The starting design is an antibody Fv modelled against a heme-binding protein from Pseudomonadota, where it lies across two helical stretches and the edge of an adjoining loop.

Target sequence: MSKMKQKLFAGFFAAGSMVVAFSAGAQVSTSGYVLPMNLALQGALEAVQTCAAKGYDVTATVVDVAGTPQVVLRGDHATIHTKDTAYRKAYTIVTMGPIFHLDVTSQFLDTLAKYPPLAAQGLAATPNVLALPGGAAIKVHDEIVAGIGVGGSPGGDKDEACAKAGVAKIQAGLPH

Starting design: VH: QVQLQESGPGLVKPSQTLSLTCSFSGFSLSNDYYILGWIRQPSGKGLEWLAYIEDSDDTYYNPSLKSRLTISKDTSKNQVSLKITSVTAADTAVYFCARGTVPYFDYWGQGTLVTVSS VL: DIQMTQSTSSLSASVGDRVTITCRASQRVGIFVAWYQQKPGKAVKLLIYYASTLQSGVPSRFSGSGSGTDYTLTISSLQQEDFATYFCQQYYKFTVTFGQGTKLEIK

Backbone model:
Amino acid sequence: MSKMKQKLFAGFFAAGSMVVAFSAGAQVSTSGYVLPMNLALQGALEAVQTCAAKGYDVTATVVDVAGTPQVVLRGDHATIHTKDTAYRKAYTIVTMGPIFHLDVTSQFLDTLAKYPPLAAQGLAATPNVLALPGGAAIKVHDEIVAGIGVGGSPGGDKDEACAKAGVAKIQAGLPH
Amino acid sequence: QVQLQESGPGLVKPSQTLSLTCSFSGFSLSNDYYILGWIRQPSGKGLEWLAYIEDSDDTYYNPSLKSRLTISKDTSKNQVSLKITSVTAADTAVYFCARGTVPYFDYWGQGTLVTVSS
Amino acid sequence: DIQMTQSTSSLSASVGDRVTITCRASQRVGIFVAWYQQKPGKAVKLLIYYASTLQSGVPSRFSGSGSGTDYTLTISSLQQEDFATYFCQQYYKFTVTFGQGTKLEIK
Repeated sequence: MSKMKQKLFAGFFAAGSMVVAFSAGAQVSTSGYVLPMNLALQGALEAVQTCAAKGYDVTATVVDVAGTPQVVLRGDHATIHTKDTAYRKAYTIVTMGPIFHLDVTSQFLDTLAKYPPLAAQGLAATPNVLALPGGAAIKVHDEIVAGIGVGGSPGGDKDEACAKAGVAKIQAGLPH
Repeated sequence: QVQLQESGPGLVKPSQTLSLTCSFSGFSLSNDYYILGWIRQPSGKGLEWLAYIEDSDDTYYNPSLKSRLTISKDTSKNQVSLKITSVTAADTAVYFCARGTVPYFDYWGQGTLVTVSS
Repeated sequence: DIQMTQSTSSLSASVGDRVTITCRASQRVGIFVAWYQQKPGKAVKLLIYYASTLQSGVPSRFSGSGSGTDYTLTISSLQQEDFATYFCQQYYKFTVTFGQGTKLEIK
């Protein structure tokens, strides 16, 4: 039974009387796996290089499950706005991904299309969320453990292909 | 373990269509973001890229041969196919299937010889 | 149309030699160059990608360099198993072209 009810005792300090039990909280990650910096770097670099081979100057950002940046690689000639867009795509996949079971942020757009327009706008306006293609989940045993976001291509779909290439590069180094 | 295996007709008559199939295992095009490509090598000559296909179904062709080439995939069968129309003796070569994440190819099949002869 | 030229078609060397194979692009292709090894009866093997990055499982005696139009593959101390044909490849902007190959033979 993971559910727990909280009972507050009121009034006196009751020496030896009532013990208050607390419910276990929900966690964003249940595996405890932390993506090593070396793998995060390899994934980000592959994403940047994949886009660069196509002639696109991008930034790739890897975040942990809390949305904290772990690696930021600004490719040569990537414009300054990509610092923020790459981060927000990575943030979106680690926050909205577990809720809506996303592999990539383009799937978040499909999710939002099911909502009334005002509700979709409100969800997409959540701080650090960016409802654009270009983010991809890094998963262990179907759990999102990190996210990679790419910004700077002439379309979010092209950013997302590069993010997926970054995930593919490191896949063999992840636990089974 | 990644595996790529080419299959083809061995012998084709001039003006016919050459059909090749690459069967693969040990990876997924869609889940792992790979490309599959076809490269050929005429006897005693270098490598010539023909086409590749991405997990998104986008296709890319060698410009000098584009009008004669069609690449396609069947993800349910783990297969990628290439057709070359109106073949001539110049199409006699070993045909390789290869995998990559960007159009550099990290795994290659052993190749299959196709001879175009009357 | 980007051409990759390997001006040396055949190169003789002895075990232990330092060997350099060159490749020239007809225009700038940046770091988007790969190197391959081909032996009779064996699958083609990727050695180097992004001009200088060593593929996993490839011995450290192999290295690559170049970032404009001139690229090199270097084998620092040639081993018996390194006698093969070597191809460069560019992959800039959705096109793929290979060099003509350089056959490395025992002297």

All structures and binding outcomes here are computer predictions, not measurements. Residues are numbered sequentially along each chain, not by an antibody convention.

On one helical stretch, the target offers a charge at each end, Glu46 and Lys54, with Gln49, Thr50, Ala52 and Ala53 between them. Aromatic rings from the light chain rest along this surface, while the heavy chain hydrogen-bonds to Glu46 and forms a salt bridge with Lys54. On the other stretch, target Lys164 pairs with heavy-chain Asp55, and target Lys169 meets the light-chain framework. Each step edits the working design, meaning the best variant so far, and is compared with it.

Problem. Light-chain Phe32, in CDR-L1, rests against target Ala52 and Ala53. How does the design fare with F32L, which exchanges the ring for a smaller, branched hydrocarbon?

Solution. It comes out behind in the prediction, so Phe32 stays. The variant cannot be placed reliably on the target, leaving its contacts unknown. Alanines make a shallow surface, which a flat ring may cover better than leucine does.

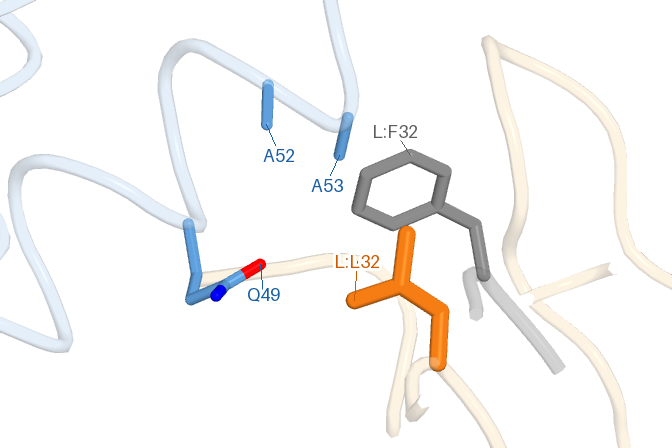
Light-chain F32L, with the old side chain in gray, the new one in orange, and target Gln49, Ala52 and Ala53 in blue. The close-ups each come from a single predicted structure, whose polar contacts are dashed; some don't hold up in repeat predictions, and the text doesn't count them.

Problem. Heavy-chain Glu54, in CDR-H2, forms the salt bridge with target Lys54. What happens when E54Q keeps its shape but removes its charge?

Solution. The prediction puts this edit behind, and it is dropped. No dependable structure emerges. Glutamine can hydrogen-bond to a lysine but cannot balance its charge, so the missing ion pair is the likely cost.

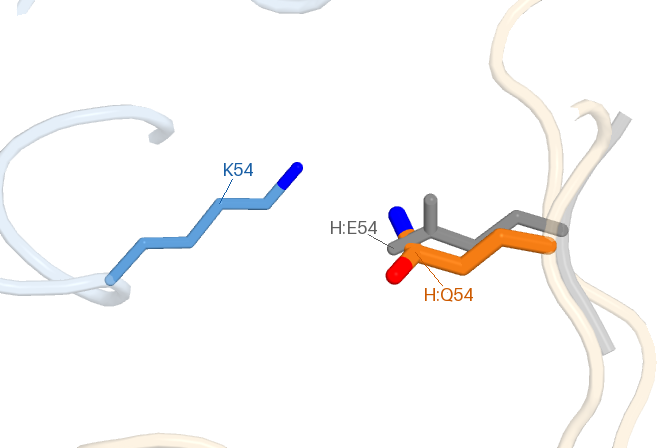
Heavy-chain E54Q beside target Lys54.

Problem. Light-chain F32Y adds a hydroxyl to the ring that covers target Ala52 and Ala53. Does tyrosine help or hurt here?

Solution. Tyrosine comes out behind in the prediction, and phenylalanine remains. The binding geometry is too uncertain to read. One possibility is that the hydroxyl adds length and polarity where the alanine methyl groups offer it no partner.

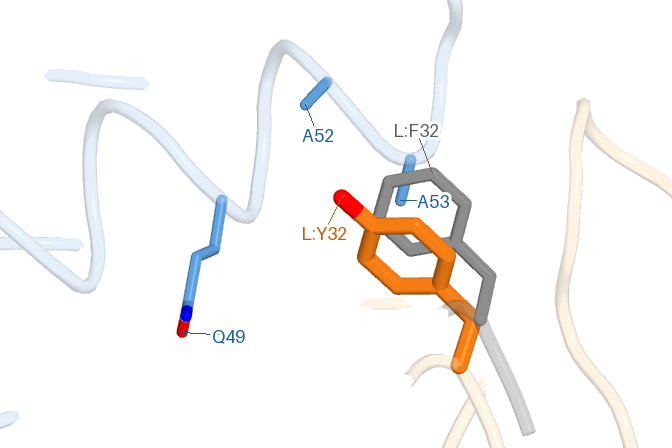
Light-chain F32Y with target Gln49, Ala52 and Ala53.

Problem. Heavy-chain Tyr33, in CDR-H1, lies against target Lys164. What follows from Y33M, which puts a flexible, nonpolar chain in its place?

Solution. This variant falls behind in the prediction and is set aside. Its position on the target is unresolved. A lysine has a long hydrocarbon stem that can lie along a ring, and methionine may be a poor substitute for tyrosine's rigid face and polar tip.

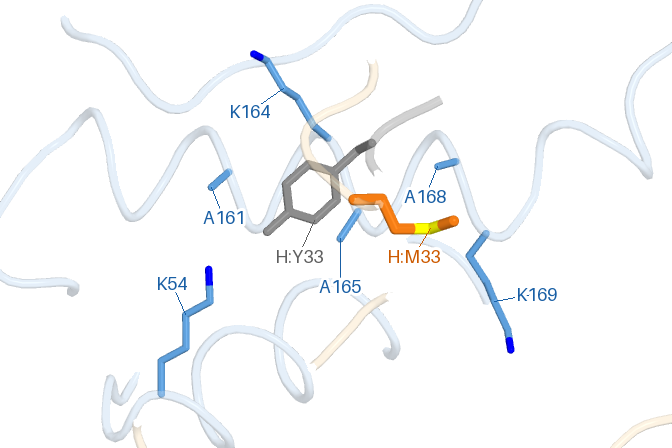
Heavy-chain Y33M among target residues including Ala161, Lys164, Ala165 and Ala168.

Problem. Light-chain Tyr49, a framework residue, hydrogen-bonds to target Lys169. How does the larger aromatic ring of Y49W compare?

Solution. Tryptophan lands behind in the prediction, so Tyr49 is retained. There is no trustworthy model of the new contacts. A tyrosine hydroxyl can accept a hydrogen bond from lysine, whereas tryptophan's ring nitrogen is a donor, which plausibly explains the loss.

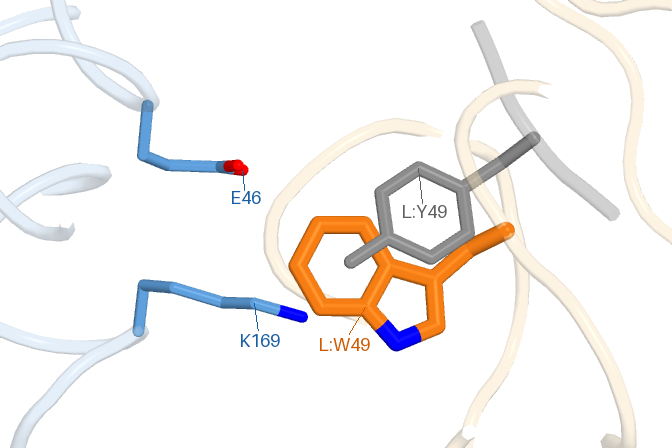
Light-chain Y49W near target Glu46 and Lys169.

Problem. Heavy-chain Tyr104, in CDR-H3, hydrogen-bonds to target Glu46. What does Y104R do by bringing a positive charge to this spot?

Solution. It comes out far ahead in the prediction and becomes the working design. Arg104 forms a salt bridge with target Glu46, which appears to outweigh having the like charge of target Lys169 nearby. Elsewhere, heavy-chain Tyr33 gains contact with target Val167, and light-chain Tyr92 with target Ala53, so a closer overall fit may contribute.

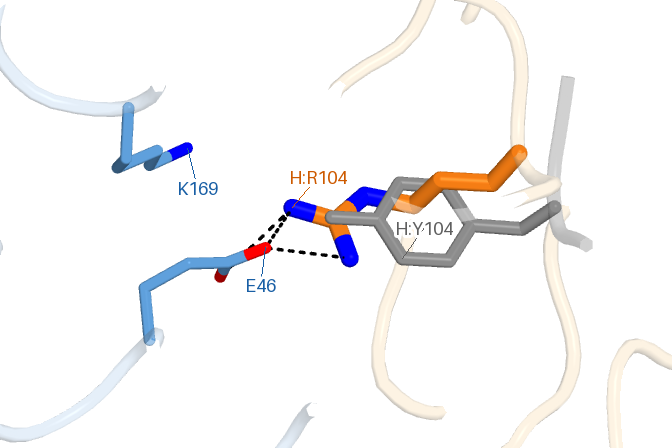
Heavy-chain Y104R near target Glu46 and Lys169.

Problem. With heavy-chain Arg104 in place, light-chain Phe32 still sits on target Ala52 and Ala53. How does F32W, with its broader double ring, turn out?

Solution. The edit finishes behind in the prediction and is not kept. Trp32 covers both alanines and adds a hydrogen bond to the backbone of target Gln49, while heavy-chain Asp32 now touches and hydrogen-bonds to target Gln171. These added contacts do not explain the setback.

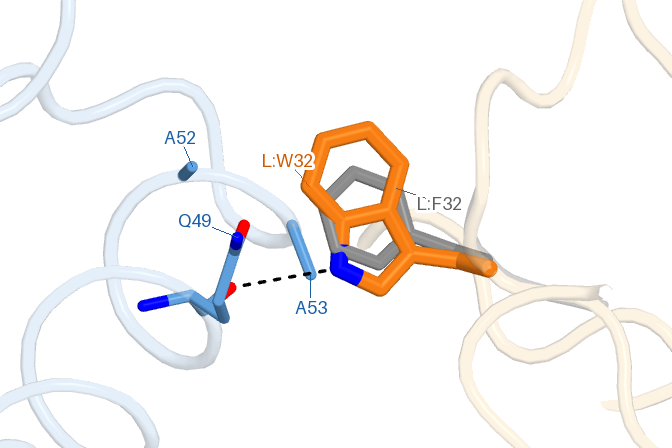
Light-chain F32W with target Gln49, Ala52 and Ala53.

Problem. Heavy-chain Tyr33 now leans on target Lys164 and Val167. What is the effect of Y33F, which removes only the hydroxyl?

Solution. Phenylalanine comes out far behind in the prediction, so Tyr33 stays. The ring keeps both contacts and adds target Val104, and heavy-chain Asp32 again engages target Gln171. Nothing in those contacts accounts for the drop, although this step and the methionine variant together suggest that the hydroxyl matters.

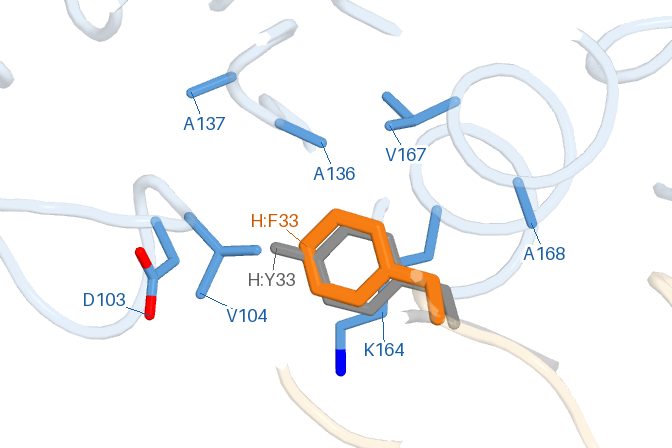
Heavy-chain Y33F among target residues including Val104, Lys164 and Val167.

Problem. Heavy-chain Val102, in CDR-H3, nestles against target Thr50. Where does V102R, a change to a long, charged side chain, leave the design?

Solution. It leaves it behind in the prediction, and valine is kept. Arg102 still touches target Thr50 and hydrogen-bonds to the backbone of target Gln49. Heavy-chain Asp32 gains a hydrogen bond to target Gln171, but light-chain Tyr92 loses contact with target Ala53. The extra bulk may disturb the neighbouring fit.

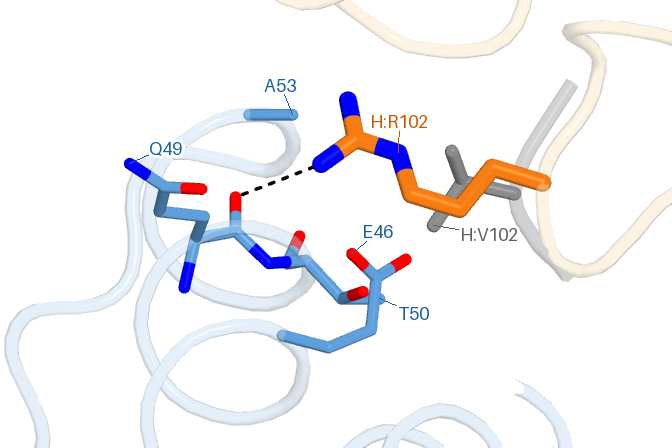
Heavy-chain V102R with target Glu46, Gln49, Thr50 and Ala53.

Problem. Light-chain Tyr49 hydrogen-bonds to target Lys169, in the neighbourhood of target Glu46. How does an arginine fare there, through Y49R?

Solution. The prediction places it far behind, so the working design is unchanged. No reliable arrangement of the complex is found. Like tryptophan, arginine cannot accept the lysine's hydrogen bond, and it probably adds repulsion from both target Lys169 and heavy-chain Arg104.

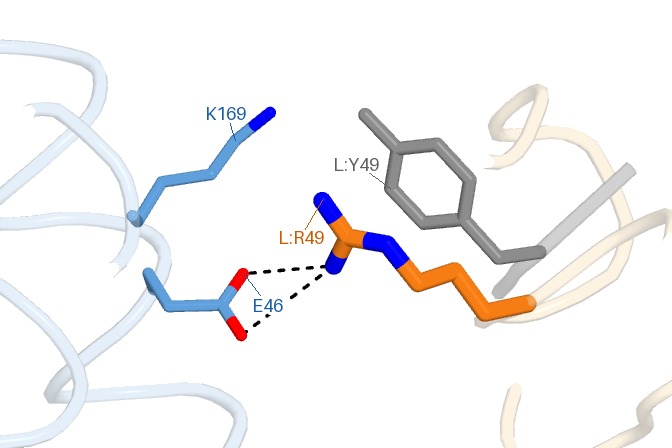
Light-chain Y49R near target Glu46 and Lys169.

Problem. Heavy-chain Glu54 pairs with the charged tip of target Lys54. What if E54Y offers that lysine an aromatic ring?

Solution. This edit ends up far behind in the prediction, and Glu54 remains. The new contacts cannot be determined. Both neutral replacements lose ground, which points to the negative charge as the useful feature, and tyrosine's bulk may add to the penalty.

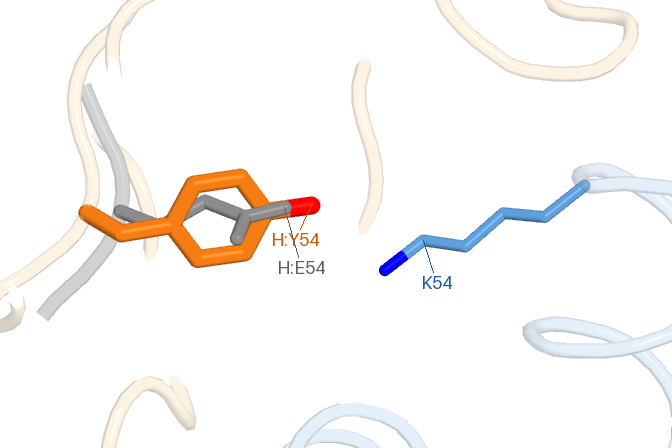
Heavy-chain E54Y, laid onto the earlier design's pose, beside target Lys54.

Problem. Heavy-chain Tyr34, in CDR-H1, rests on target Ala168 and hydrogen-bonds to its backbone. What comes of Y34K, which substitutes a flexible, positively charged chain?

Solution. Lysine comes out ahead in the prediction and joins Arg104 in the working design. Lys34 only grazes target Ala168, and heavy-chain Thr101 loses its hydrogen bond to target Glu46. The contacts offer no clear reason for the gain, but they show that a residue can hydrogen-bond to the target and still be replaceable.

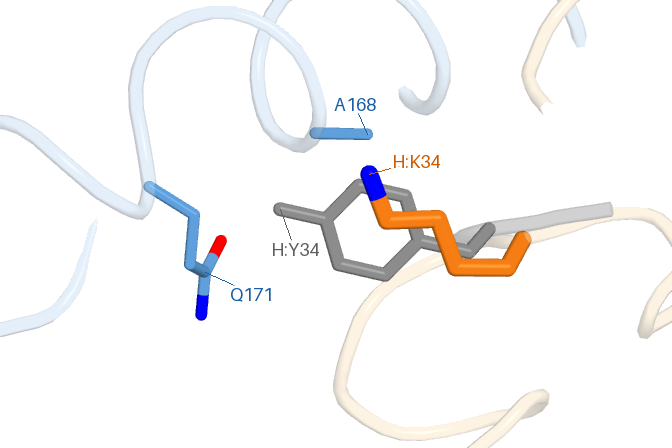
Heavy-chain Y34K with target Ala168 and Gln171.

Problem. Heavy-chain Ser56, in CDR-H2, has no consistent contact with the target. How does the design respond when S56W gives this position a much longer reach?

Solution. It drops far behind in the prediction, so serine stays. Trp56 lies against target Asp157, Ala161 and Lys164, and light-chain Phe32 picks up target Gln49. Perhaps the ring screens charged groups from water or crowds target Lys164, which already has binder partners, but the contacts alone do not settle it.

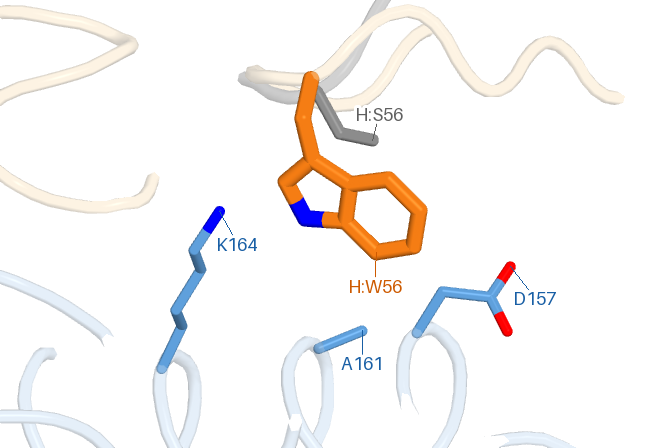
Heavy-chain S56W with target Asp157, Ala161 and Lys164.

Problem. Light-chain Tyr50, in CDR-L2, hydrogen-bonds to target Glu46 and lies across both Glu46 and Gln49. How does the compact polar amide of Y50N compare?

Solution. Asparagine comes out behind in the prediction and is discarded. It hydrogen-bonds to target Gln49 but gives up the bond to Glu46 and the ring's packing. Tyrosine seems to suit this spot because it covers the helix surface while also reaching a polar partner.

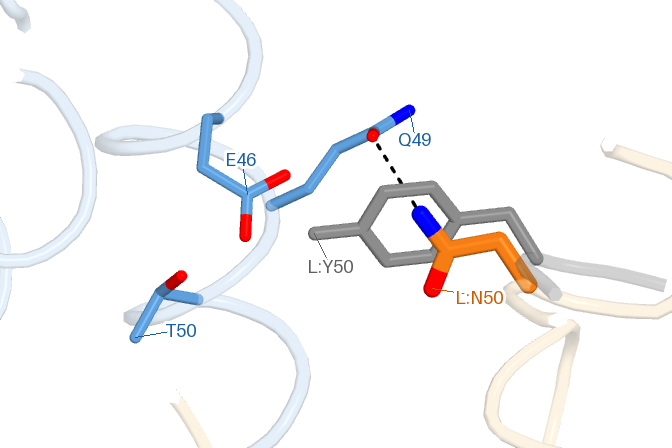
Light-chain Y50N with target Glu46, Gln49 and Thr50.

Problem. Light-chain Tyr91, in CDR-L3, only brushes target Ala53. What does Y91M do by swapping the ring for a slimmer, flexible side chain?

Solution. The variant moves far ahead in the prediction, and Met91 is carried forward. It too hardly meets target Ala53, and the changes appear in CDR-H3. Heavy-chain Thr101 settles against target Ala165, while heavy-chain Val102 trades its packing on target Thr50 for a backbone hydrogen bond to that residue and contact with target Lys54. Methionine may act indirectly, letting the neighbouring loop seat differently.

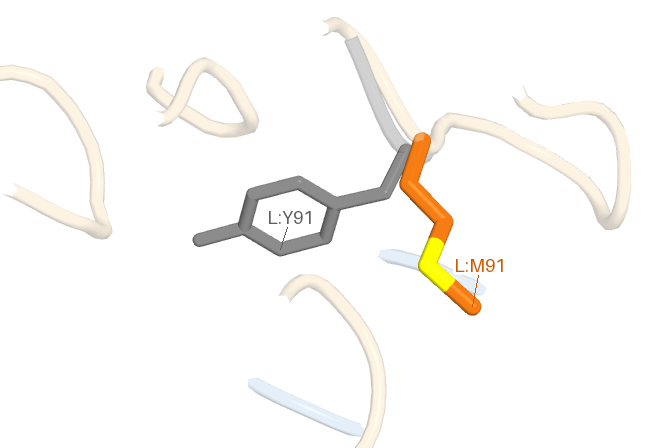
Light-chain Y91M, with no target residue close enough to be drawn.

Problem. Light-chain Tyr50 now hydrogen-bonds to the backbone of target Thr50 as well as to Glu46, and still covers Glu46 and Gln49. What happens when Y50R offers that glutamate an opposite charge?

Solution. Arginine comes out far behind in the prediction, so Tyr50 is retained. Arg50 forms a salt bridge with target Glu46 and touches Gln49, and heavy-chain Val102 regains its packing on target Thr50. However, tyrosine's backbone bond and its packing on Glu46 are gone. With heavy-chain Arg104 already paired to that glutamate, another positive charge probably cannot repay the loss of the ring.

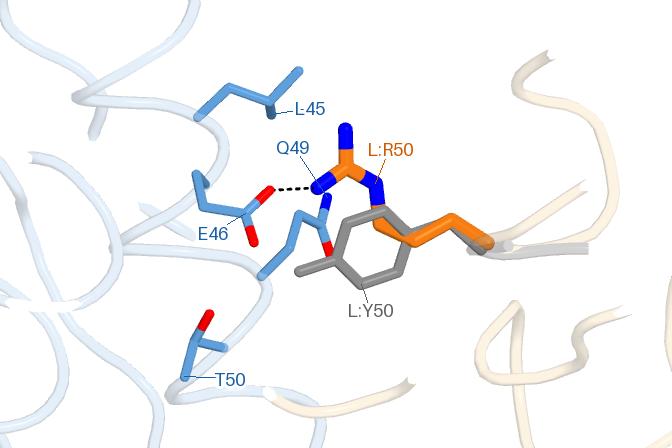
Light-chain Y50R with target Leu45, Glu46, Gln49 and Thr50.

Problem. Heavy-chain Val102 makes a backbone hydrogen bond to target Thr50 and leans on target Lys54. How does V102W, with its much larger nonpolar surface, fare?

Solution. In the prediction it falls far behind, and valine stays. The complex cannot be modelled with confidence. As with arginine here, the likely difficulty is size, since a loop whose backbone lies this close to the target may have little room to spare.

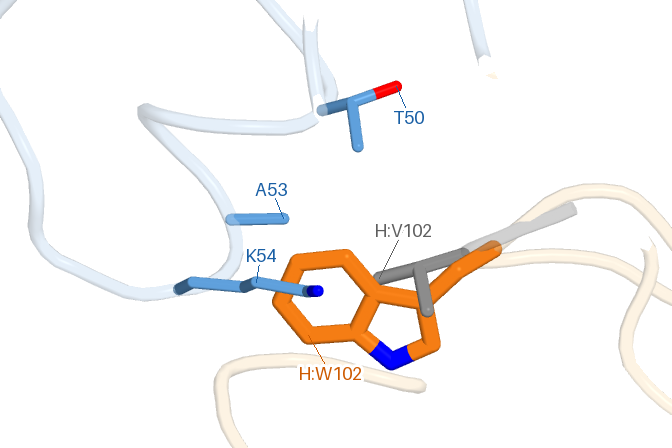
Heavy-chain V102W with target Thr50, Ala53 and Lys54.

The best variant of the series carries heavy-chain Y34K and Y104R together with light-chain Y91M. It comes out far ahead of the starting design in the prediction, and its interface is modelled with confidence.

Final design: VH: QVQLQESGPGLVKPSQTLSLTCSFSGFSLSNDYKILGWIRQPSGKGLEWLAYIEDSDDTYYNPSLKSRLTISKDTSKNQVSLKITSVTAADTAVYFCARGTVPRFDYWGQGTLVTVSS VL: DIQMTQSTSSLSASVGDRVTITCRASQRVGIFVAWYQQKPGKAVKLLIYYASTLQSGVPSRFSGSGSGTDYTLTISSLQQEDFATYFCQQMYKFTVTFGQGTKLEIK

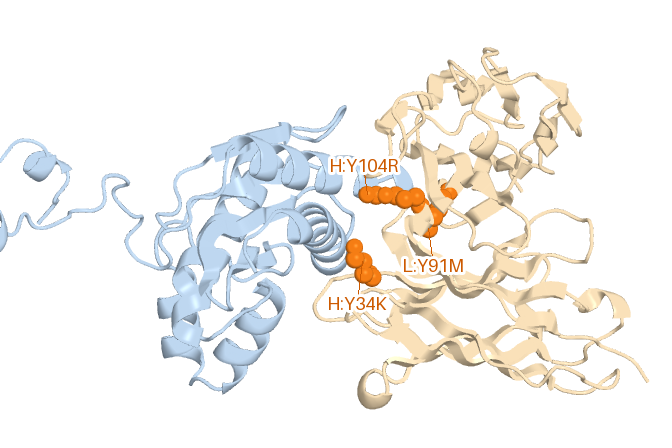
The whole final complex, with the target in pale blue, the binder in pale orange and the side chains that differ from the start as orange spheres.

Against this target, the predictions favor well-placed charge partners: heavy-chain Arg104 for target Glu46, and heavy-chain Glu54 for target Lys54. Heavy-chain Asp55 pairs with target Lys164 too, though no edit tests it.

Around those pairs, they favor particular aromatic residues. Light-chain Phe32 covers target Ala52 and Ala53, and ranks above leucine, tyrosine and tryptophan. Tyrosine is preferred at heavy-chain position 33 over target Lys164 and Val167, at light-chain position 49 beside target Lys169, and at light-chain position 50 across target Glu46 to Thr50. At two positions that scarcely touch the target in the final design, flexible side chains rank above tyrosine: heavy-chain Lys34 and light-chain Met91.

The predictions disfavor bulk in place of heavy-chain Val102 or Ser56, a neutral residue in place of heavy-chain Glu54, and arginine at light-chain positions 49 and 50. Extra contacts alone are a poor guide to predicted binding here, and the favored binder combines matched charges and closely fitting rings with a compact side chain where CDR-H3 meets the helix.